# Interface mutations in a minibinder against catechol 2,3-dioxygenase

Target, catechol 2,3-dioxygenase: MPTDGTLPAETRLGRTALRVADLAATTDFYREVVGLTLLERSAERTTLGAGDTPLLVLERDETAVEPSRSAAGLFHTAFRVPSRGALGDALTRVRERGHLDGASNHGVSEALYLTDPEGNGVEIYRDFPRAEWPTSDDGRVRMWTEPLDIEGVSEAATGMDGVPDGTDLGHVHLEVTSLAAFRECYVDTLGFTEQTTLPDASFVAAGGYHHHVGANTWGQRSAPASGRGLAWFEVLLPDTRTLEAVENRVAASQYSATQTAASLSVTGPDDIEVRFRVTS

Starting binder, 92 residues: MKRRDEEVQKRVERFQERLKKIFEERVKEYGVDEEVEAYARELLNRFANMLENAEPENLTEYSLEQFLDQFKGGLDYILKNGPEDIEELFLF

In silico complex, binder last:
Amino acid sequence: MPTDGTLPAETRLGRTALRVADLAATTDFYREVVGLTLLERSAERTTLGAGDTPLLVLERDETAVEPSRSAAGLFHTAFRVPSRGALGDALTRVRERGHLDGASNHGVSEALYLTDPEGNGVEIYRDFPRAEWPTSDDGRVRMWTEPLDIEGVSEAATGMDGVPDGTDLGHVHLEVTSLAAFRECYVDTLGFTEQTTLPDASFVAAGGYHHHVGANTWGQRSAPASGRGLAWFEVLLPDTRTLEAVENRVAASQYSATQTAASLSVTGPDDIEVRFRVTS
Amino acid sequence: MKRRDEEVQKRVERFQERLKKIFEERVKEYGVDEEVEAYARELLNRFANMLENAEPENLTEYSLEQFLDQFKGGLDYILKNGPEDIEELFLF
Repeated sequence: MPTDGTLPAETRLGRTALRVADLAATTDFYREVVGLTLLERSAERTTLGAGDTPLLVLERDETAVEPSRSAAGLFHTAFRVPSRGALGDALTRVRERGHLDGASNHGVSEALYLTDPEGNGVEIYRDFPRAEWPTSDDGRVRMWTEPLDIEGVSEAATGMDGVPDGTDLGHVHLEVTSLAAFRECYVDTLGFTEQTTLPDASFVAAGGYHHHVGANTWGQRSAPASGRGLAWFEVLLPDTRTLEAVENRVAASQYSATQTAASLSVTGPDDIEVRFRVTS
Repeated sequence: MKRRDEEVQKRVERFQERLKKIFEERVKEYGVDEEVEAYARELLNRFANMLENAEPENLTEYSLEQFLDQFKGGLDYILKNGPEDIEELFLF
């Protein structure tokens, strides 16, 4: 029996990879302000994460140019912490060591927004319990934006210096040239399911999550991604059967792909690369 | 701005009228001063303007209902608390 073409509930994000000009400065930011743990470092690459789990790869490329203002790419890499206390600890770090750009309550989550030294957006957030998420009449998850209860988050802080184990990559948010093209790729081909959809933003997920990938046209981007910034992001699949199903859908599509024994790399709209890997 | 067929444009106009009605009813219900009302009107104008820039494919009944819900939430926030930074209502 063929699959229904949707990604399974166990689907998660793995890593985000950024091309950066200043590897040392960006590494320091993700260690000291975001609170990630350094897992691997070389002259060309840094891997950071939480516990033993890799979440972020920084790839040095001193020749990469700053993207034009019209270029699609990364809006946010979003790190999910497991508690309001961890979010409060993140707020403390950001206030002491960085700069808070904004803070929001989305109904499903509480989020902090900041910018890395090379202009890449960063979100640090925690989810409300899934049973409490607002839903529409048809059961789909609803999201909105209102200001964060900053005092409540601050009061929840526990005094931990870094993010705890259990922190993961919750979602990636993109700036795209066309939401229709985004949906054709991510929903119709890759197998994500739409959740909240707005005239200027689309949020898609697997397994009923509020979103694993977001996309907006707020900046009216008109050119594909290039230069510094998002190199790729990773989607983790539960088994090789699921990977094969994605491979088959992509092979029947307009999107180019490269395949290894354990992974698939797809170039989608705006030249944004999505990598699929099977978890062990 | 993307061009729209007649049916999509009628839908947008209907939802813009719904935005205006919600604004008028809630402002009257809360009974706020001119300063708070001016911030609430800025939110209304921003939401109305977002519809002008959207791709026609994104102006479905479903997406517009979600958009209206987002407006209601932001409007109620301003009317209850007074705005300190309206820009935070547009972060995701």

The site includes the target's loop around P199, the nearby S178–R183 segment, the R140–P147 loop and a patch containing H76, H106 and Y113. The binder meets it with helix 2, the following loop, helix 3 and its C-terminal end.

All structures and effects on binding are computed, not measured. Each variant mutates the template, the best binder so far, which changes only when a variant outranks it.

## Q66W

Benchmarked against the starting binder, Q66W ranks far lower for predicted binding. Q66, in helix 3, only grazes target S136, R142, T197 and L198. The variant has no reliable pose, so crowding by the bulky indole is only an inference.

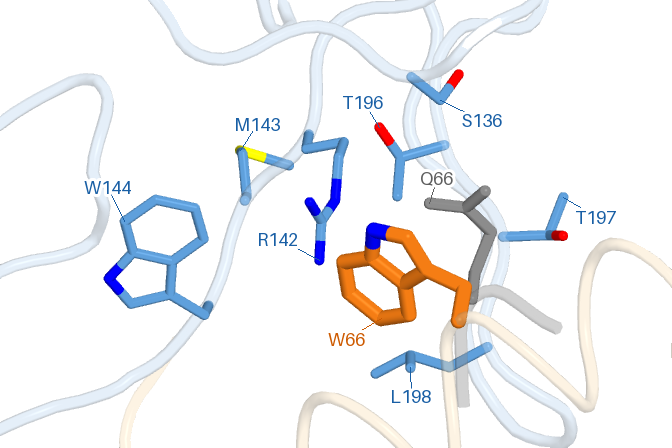
Q66W near target S136, R142, T197 and L198, with the old side chain gray, the new one orange and target residues blue. These views use one predicted model apiece and draw its polar contacts as dashes; the discussion ignores those that don't recur across predictions.

## Y77F and F92I

Were the binder to take on Y77F and F92I, predicted binding would improve. Position 77, in helix 3, still packs against target P147 without its hydroxyl. The smaller terminal I92 gives up packing on target M143 and W144 but retains H106, F203 and W218, while its backbone adds H173 to its hydrogen-bond partners H76 and Y113. The mutations share the credit and enter the template together.

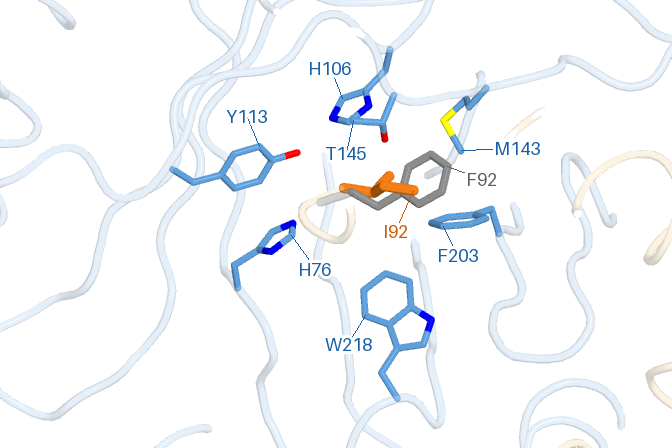
F92I with target H76, H106, Y113, M143, F203 and W218.

## E57D and Y62P

E57D and Y62P, applied to this template, yield a looser predicted binder. Loop position 57 remains peripheral, near target R183. In helix 3, Y62 hydrogen-bonds to target S136 and packs against R140 and T197, whereas proline merely brushes D138 and R140. Losing the phenol plausibly contributes.

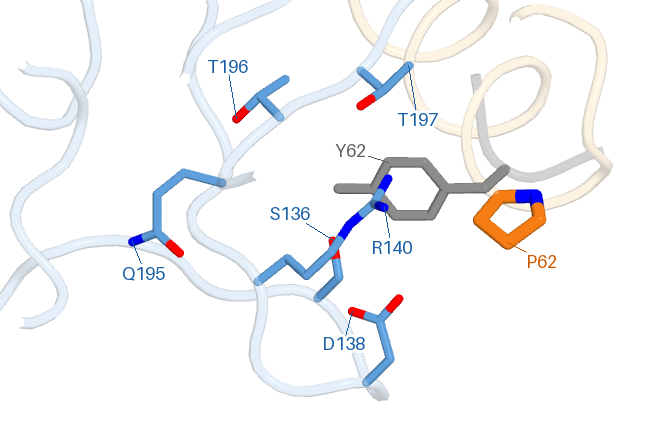
Y62P with target S136, D138, R140 and T197.

## L51F and N58H

Should L51F and N58H be made, recognition of the target is predicted to deteriorate sharply. L51, in helix 2, and N58, in the following loop, both rest on target P199, and N58 also hydrogen-bonds to R183 and the P199 backbone. Larger rings may fit poorly here, but no dependable pose shows which mutation matters.

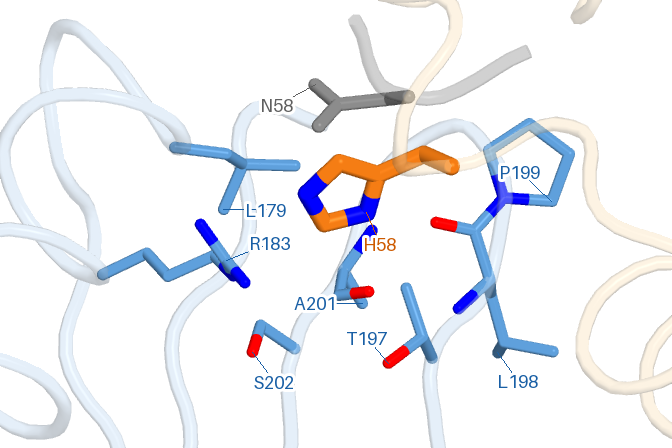
N58H with target L179, R183 and P199.

## Q70I and I92H

Following Q70I and I92H, the target is predicted to be bound far worse. In helix 3, I70 retains packing on target L198 but lacks the amide that bonded to the M143 backbone. H92 keeps target H106 and Y113, yet loses packing on F203 and W218 and backbone bonds to H76 and H173. Either set of losses could matter.

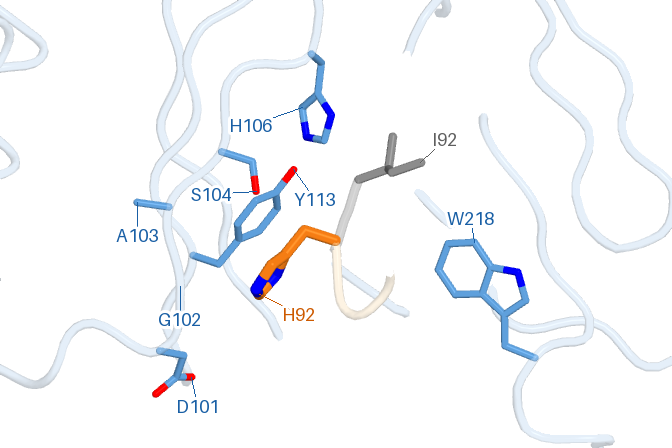
I92H with target H106, Y113 and W218.

## N53I and A54I

With N53I and A54I, the binder may well bind much less avidly, by prediction. N53, in helix 2, lies marginally against target Q220, while loop residue A54 packs on P199. Branched isoleucine may overfill the alanine's space, although the model settles on no trustworthy pose.

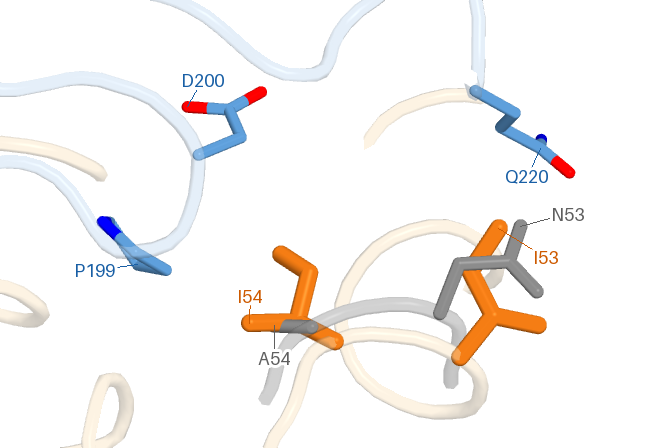
N53I and A54I with target P199, D200 and Q220.

## D69W

Benchmarked against the template, D69W ranks lower for predicted binding. D69, in helix 3, forms a salt bridge with target R142. Tryptophan packs against that arginine instead, which apparently does not compensate for the lost charge pair.

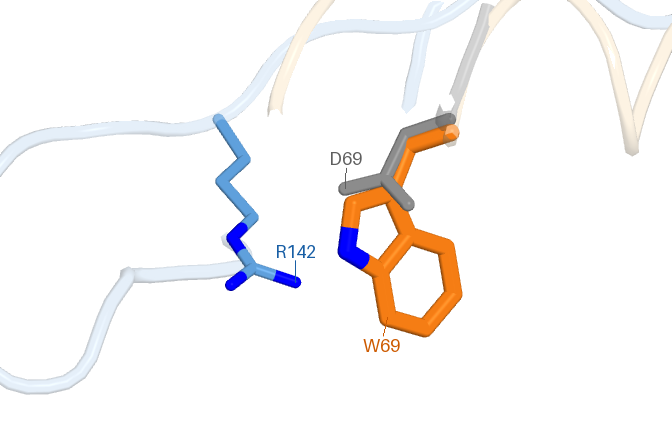
D69W with target R142.

## E55N and F67L

Were the binder to take on E55N and F67L, a large loss of binding would be expected. Loop residue E55 hydrogen-bonds to target S178 and the L179 backbone, and F67, in helix 3, packs on P199. The shorter replacements may fall short of these partners, but no credible pose is available to check.

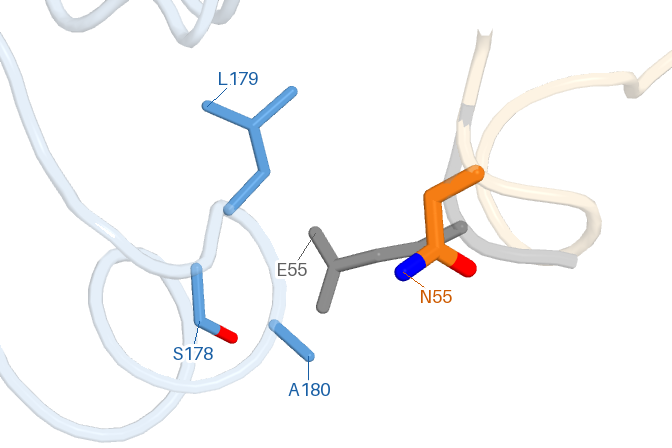
E55N with target S178, L179 and A180.

## L64H and Q70V

L64H and Q70V, both in helix 3, yield a looser predicted binder. Position 64 loses its faint contact with target P199, and binder L59 also stops packing there. Valine at 70 cannot hydrogen-bond to the target's M143 backbone through its side chain and only skims L198.

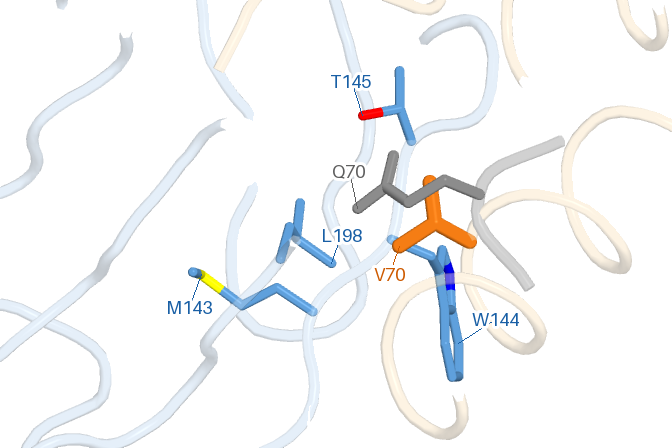
Q70V with target M143, W144 and L198.

## M50F

Should M50F be made, modelled recognition deteriorates. Phenylalanine in helix 2 packs against target D200 and W218, which methionine scarcely reaches. However, binder N58 loses its bond to the target's P199 backbone, and binder Y62 its packing on T197. The ring may gain local contact by shifting the interface.

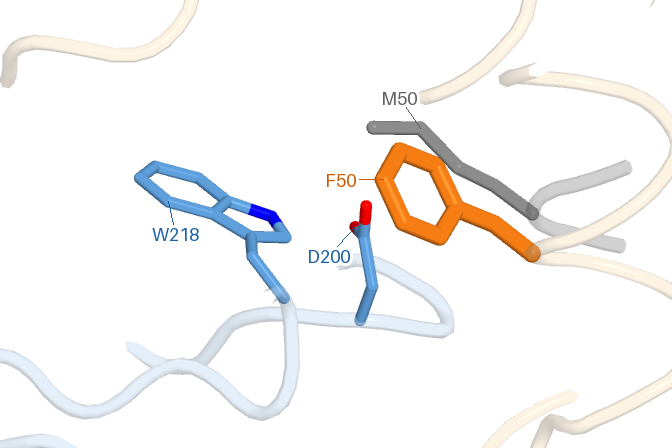
M50F with target D200 and W218.

## E55M and I92V

Following E55M and I92V, predicted binding is far worse than the template's. Methionine lacks the carboxylate suited to target S178 and the L179 backbone, while valine offers less hydrophobic surface to H106, F203 and W218. The pose is too uncertain to separate these effects.

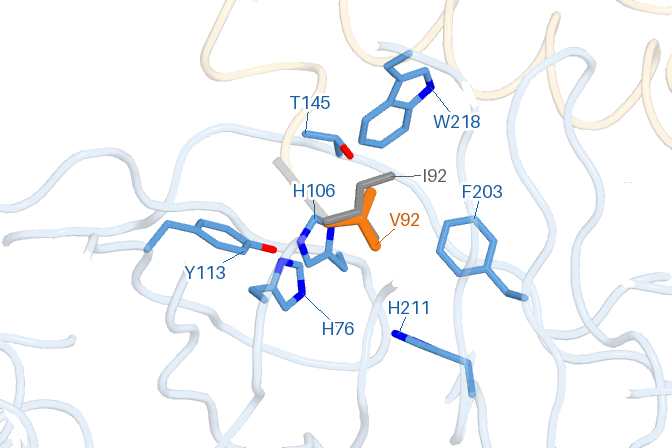
I92V with target H106, F203 and W218.

## L51F and L91S

With L51F and L91S, the binder is expected to bind much less avidly. L51F enlarges a contact with target P199, and serine removes the near-terminal leucine that packs on target G102 and Y113. No reliable pose emerges. That also holds for the earlier L51F variant, which casts suspicion on this mutation without isolating it.

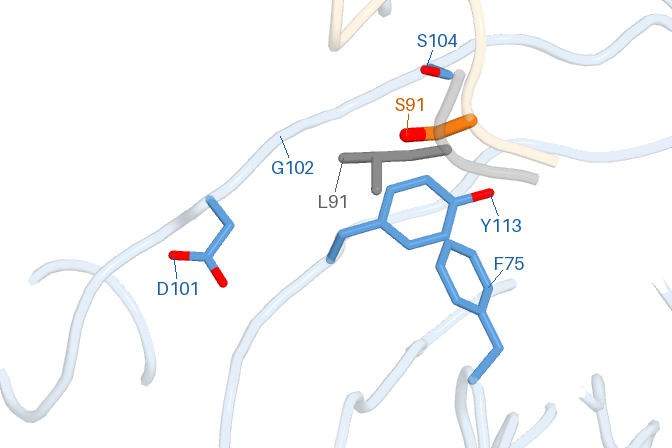
L91S with target G102, S104 and Y113.

## Q70Y and L91K

Benchmarked against the template, the Q70Y and L91K variant ranks lower for predicted binding. Y70 trades target M143 and L198 for packing on W144 and T145 and a hydrogen bond to T145. K91 loses packing on target G102 but adds a backbone bond to Y113. With gains offsetting losses, the contacts leave the decline unexplained.

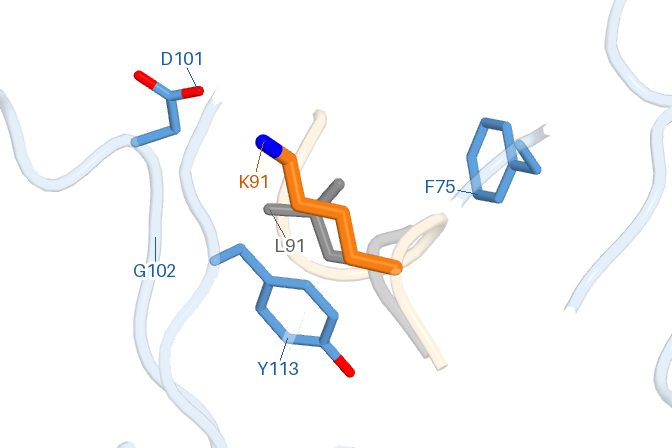
L91K with target D101, G102 and Y113.

## Y62E

Were the binder to take on Y62E, the predicted result would be a loss of binding. Glutamate forms a salt bridge with target R140 but sits near the like-charged D138, and the tyrosine's contacts with S136 and T197 disappear. Binder Q70 also leaves target L198. An uncharged phenol seems better suited to this mixed-charge surface.

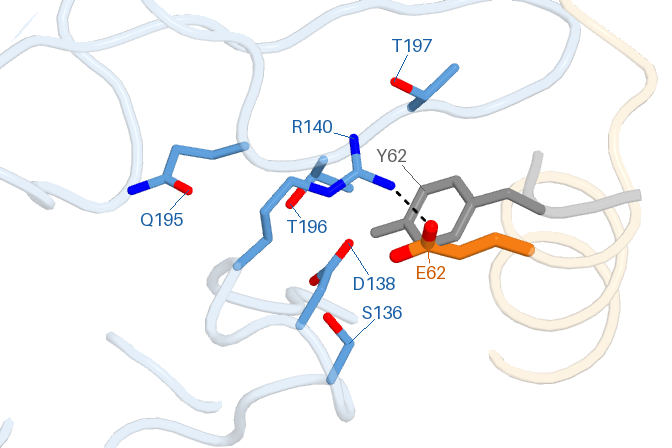
Y62E with target S136, D138, R140 and T197.

## G73H

G73H yields a tighter predicted binder and becomes the template. Glycine in helix 3 makes no lasting target contact, whereas histidine packs against target W144. Binder S63 and L89 gain packing on target P199 and P147, respectively, although some hydrogen bonds lapse elsewhere. Filling vacant space beside the indole probably helps, as may replacing a helical glycine.

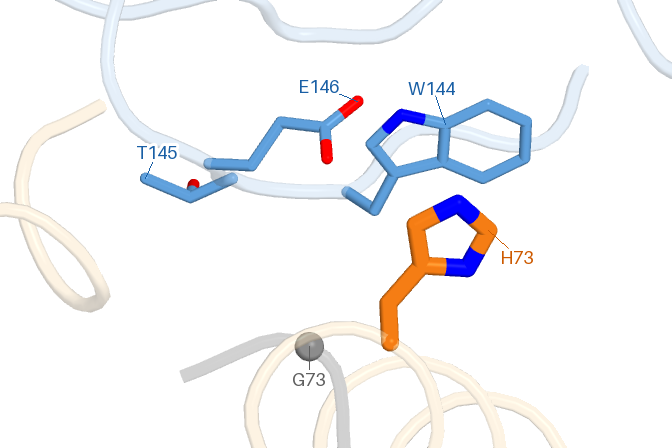
G73H with target W144, T145 and E146.

## M50I and D69E

Should M50I and D69E be made, recognition is predicted to improve, and both are carried forward. I50 packs against target D200, and the longer E69 preserves the salt bridge with target R142. Binder E55 and E57 gain contacts with target A180, and binder L89 bonds to T145, while some packing is lost elsewhere. Neither mutation is tested alone.

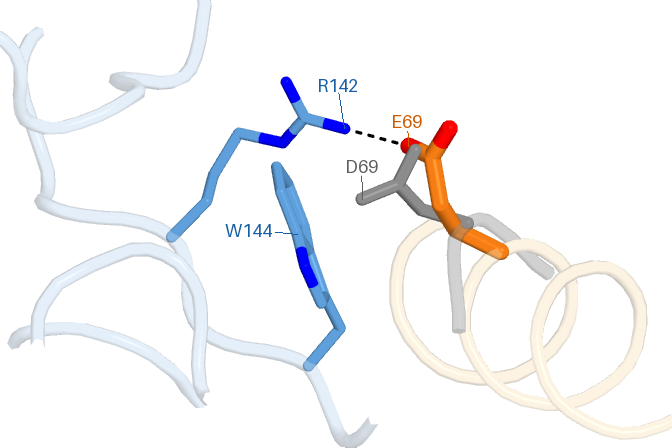
D69E with target R142 and W144.

## F67T and F90H

Following F67T and F90H, the target is predicted to be bound worse than by the template. Threonine barely reaches target P199, where F67 packed, and binder L51 also loses that contact. In helix 4, H90 exchanges packing on target W218 for Y113 and a backbone bond to S104. These polar replacements may suit the nonpolar surfaces less well.

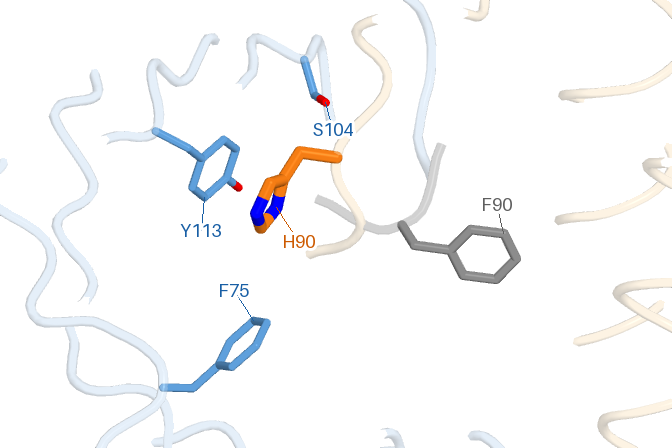
F90H with target F75, S104 and Y113, the old binder superimposed on the new pose.

## Final design and site preferences

The best design carries M50I, D69E, G73H, Y77F and F92I. Its modelled interface is confident, and it ranks far above the start for predicted binding.

Final binder: MKRRDEEVQKRVERFQERLKKIFEERVKEYGVDEEVEAYARELLNRFANILENAEPENLTEYSLEQFLEQFKHGLDFILKNGPEDIEELFLI

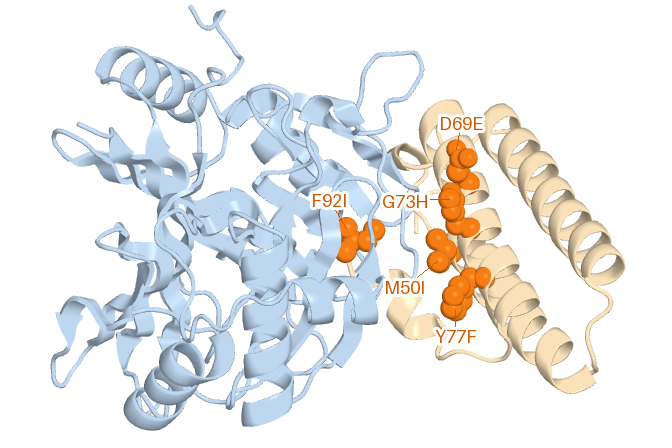
The final complex, with the target pale blue, the binder pale orange and side chains that differ from the start as orange spheres.

The predictions favor close packing around target P199 by binder L51, A54, N58, L59 and F67, with isoleucine at 50 against target D200. Polar anchors flank this cluster: binder E55 at target S178, and binder N58 at target R183.

Along helix 3, they favor tyrosine at 62 against target R140 and T197, an acid at 69 for R142, glutamine at 70 beside L198, and phenylalanine at 77 on P147. Histidine at 73 packs on target W144 and, in the final model, hydrogen-bonds to E146. Hydrophobic F90, L91 and I92 cover target W218, Y113, H106 and F203, with the terminal backbone supplying hydrogen bonds.

Single mutations argue against tryptophan at 66 or 69, phenylalanine at 50 and glutamate at 62. Paired mutations, less conclusively, argue against enlarging 51, 54 or 58, removing the acid at 55, shrinking 67, replacing Q70, or making 90–92 polar.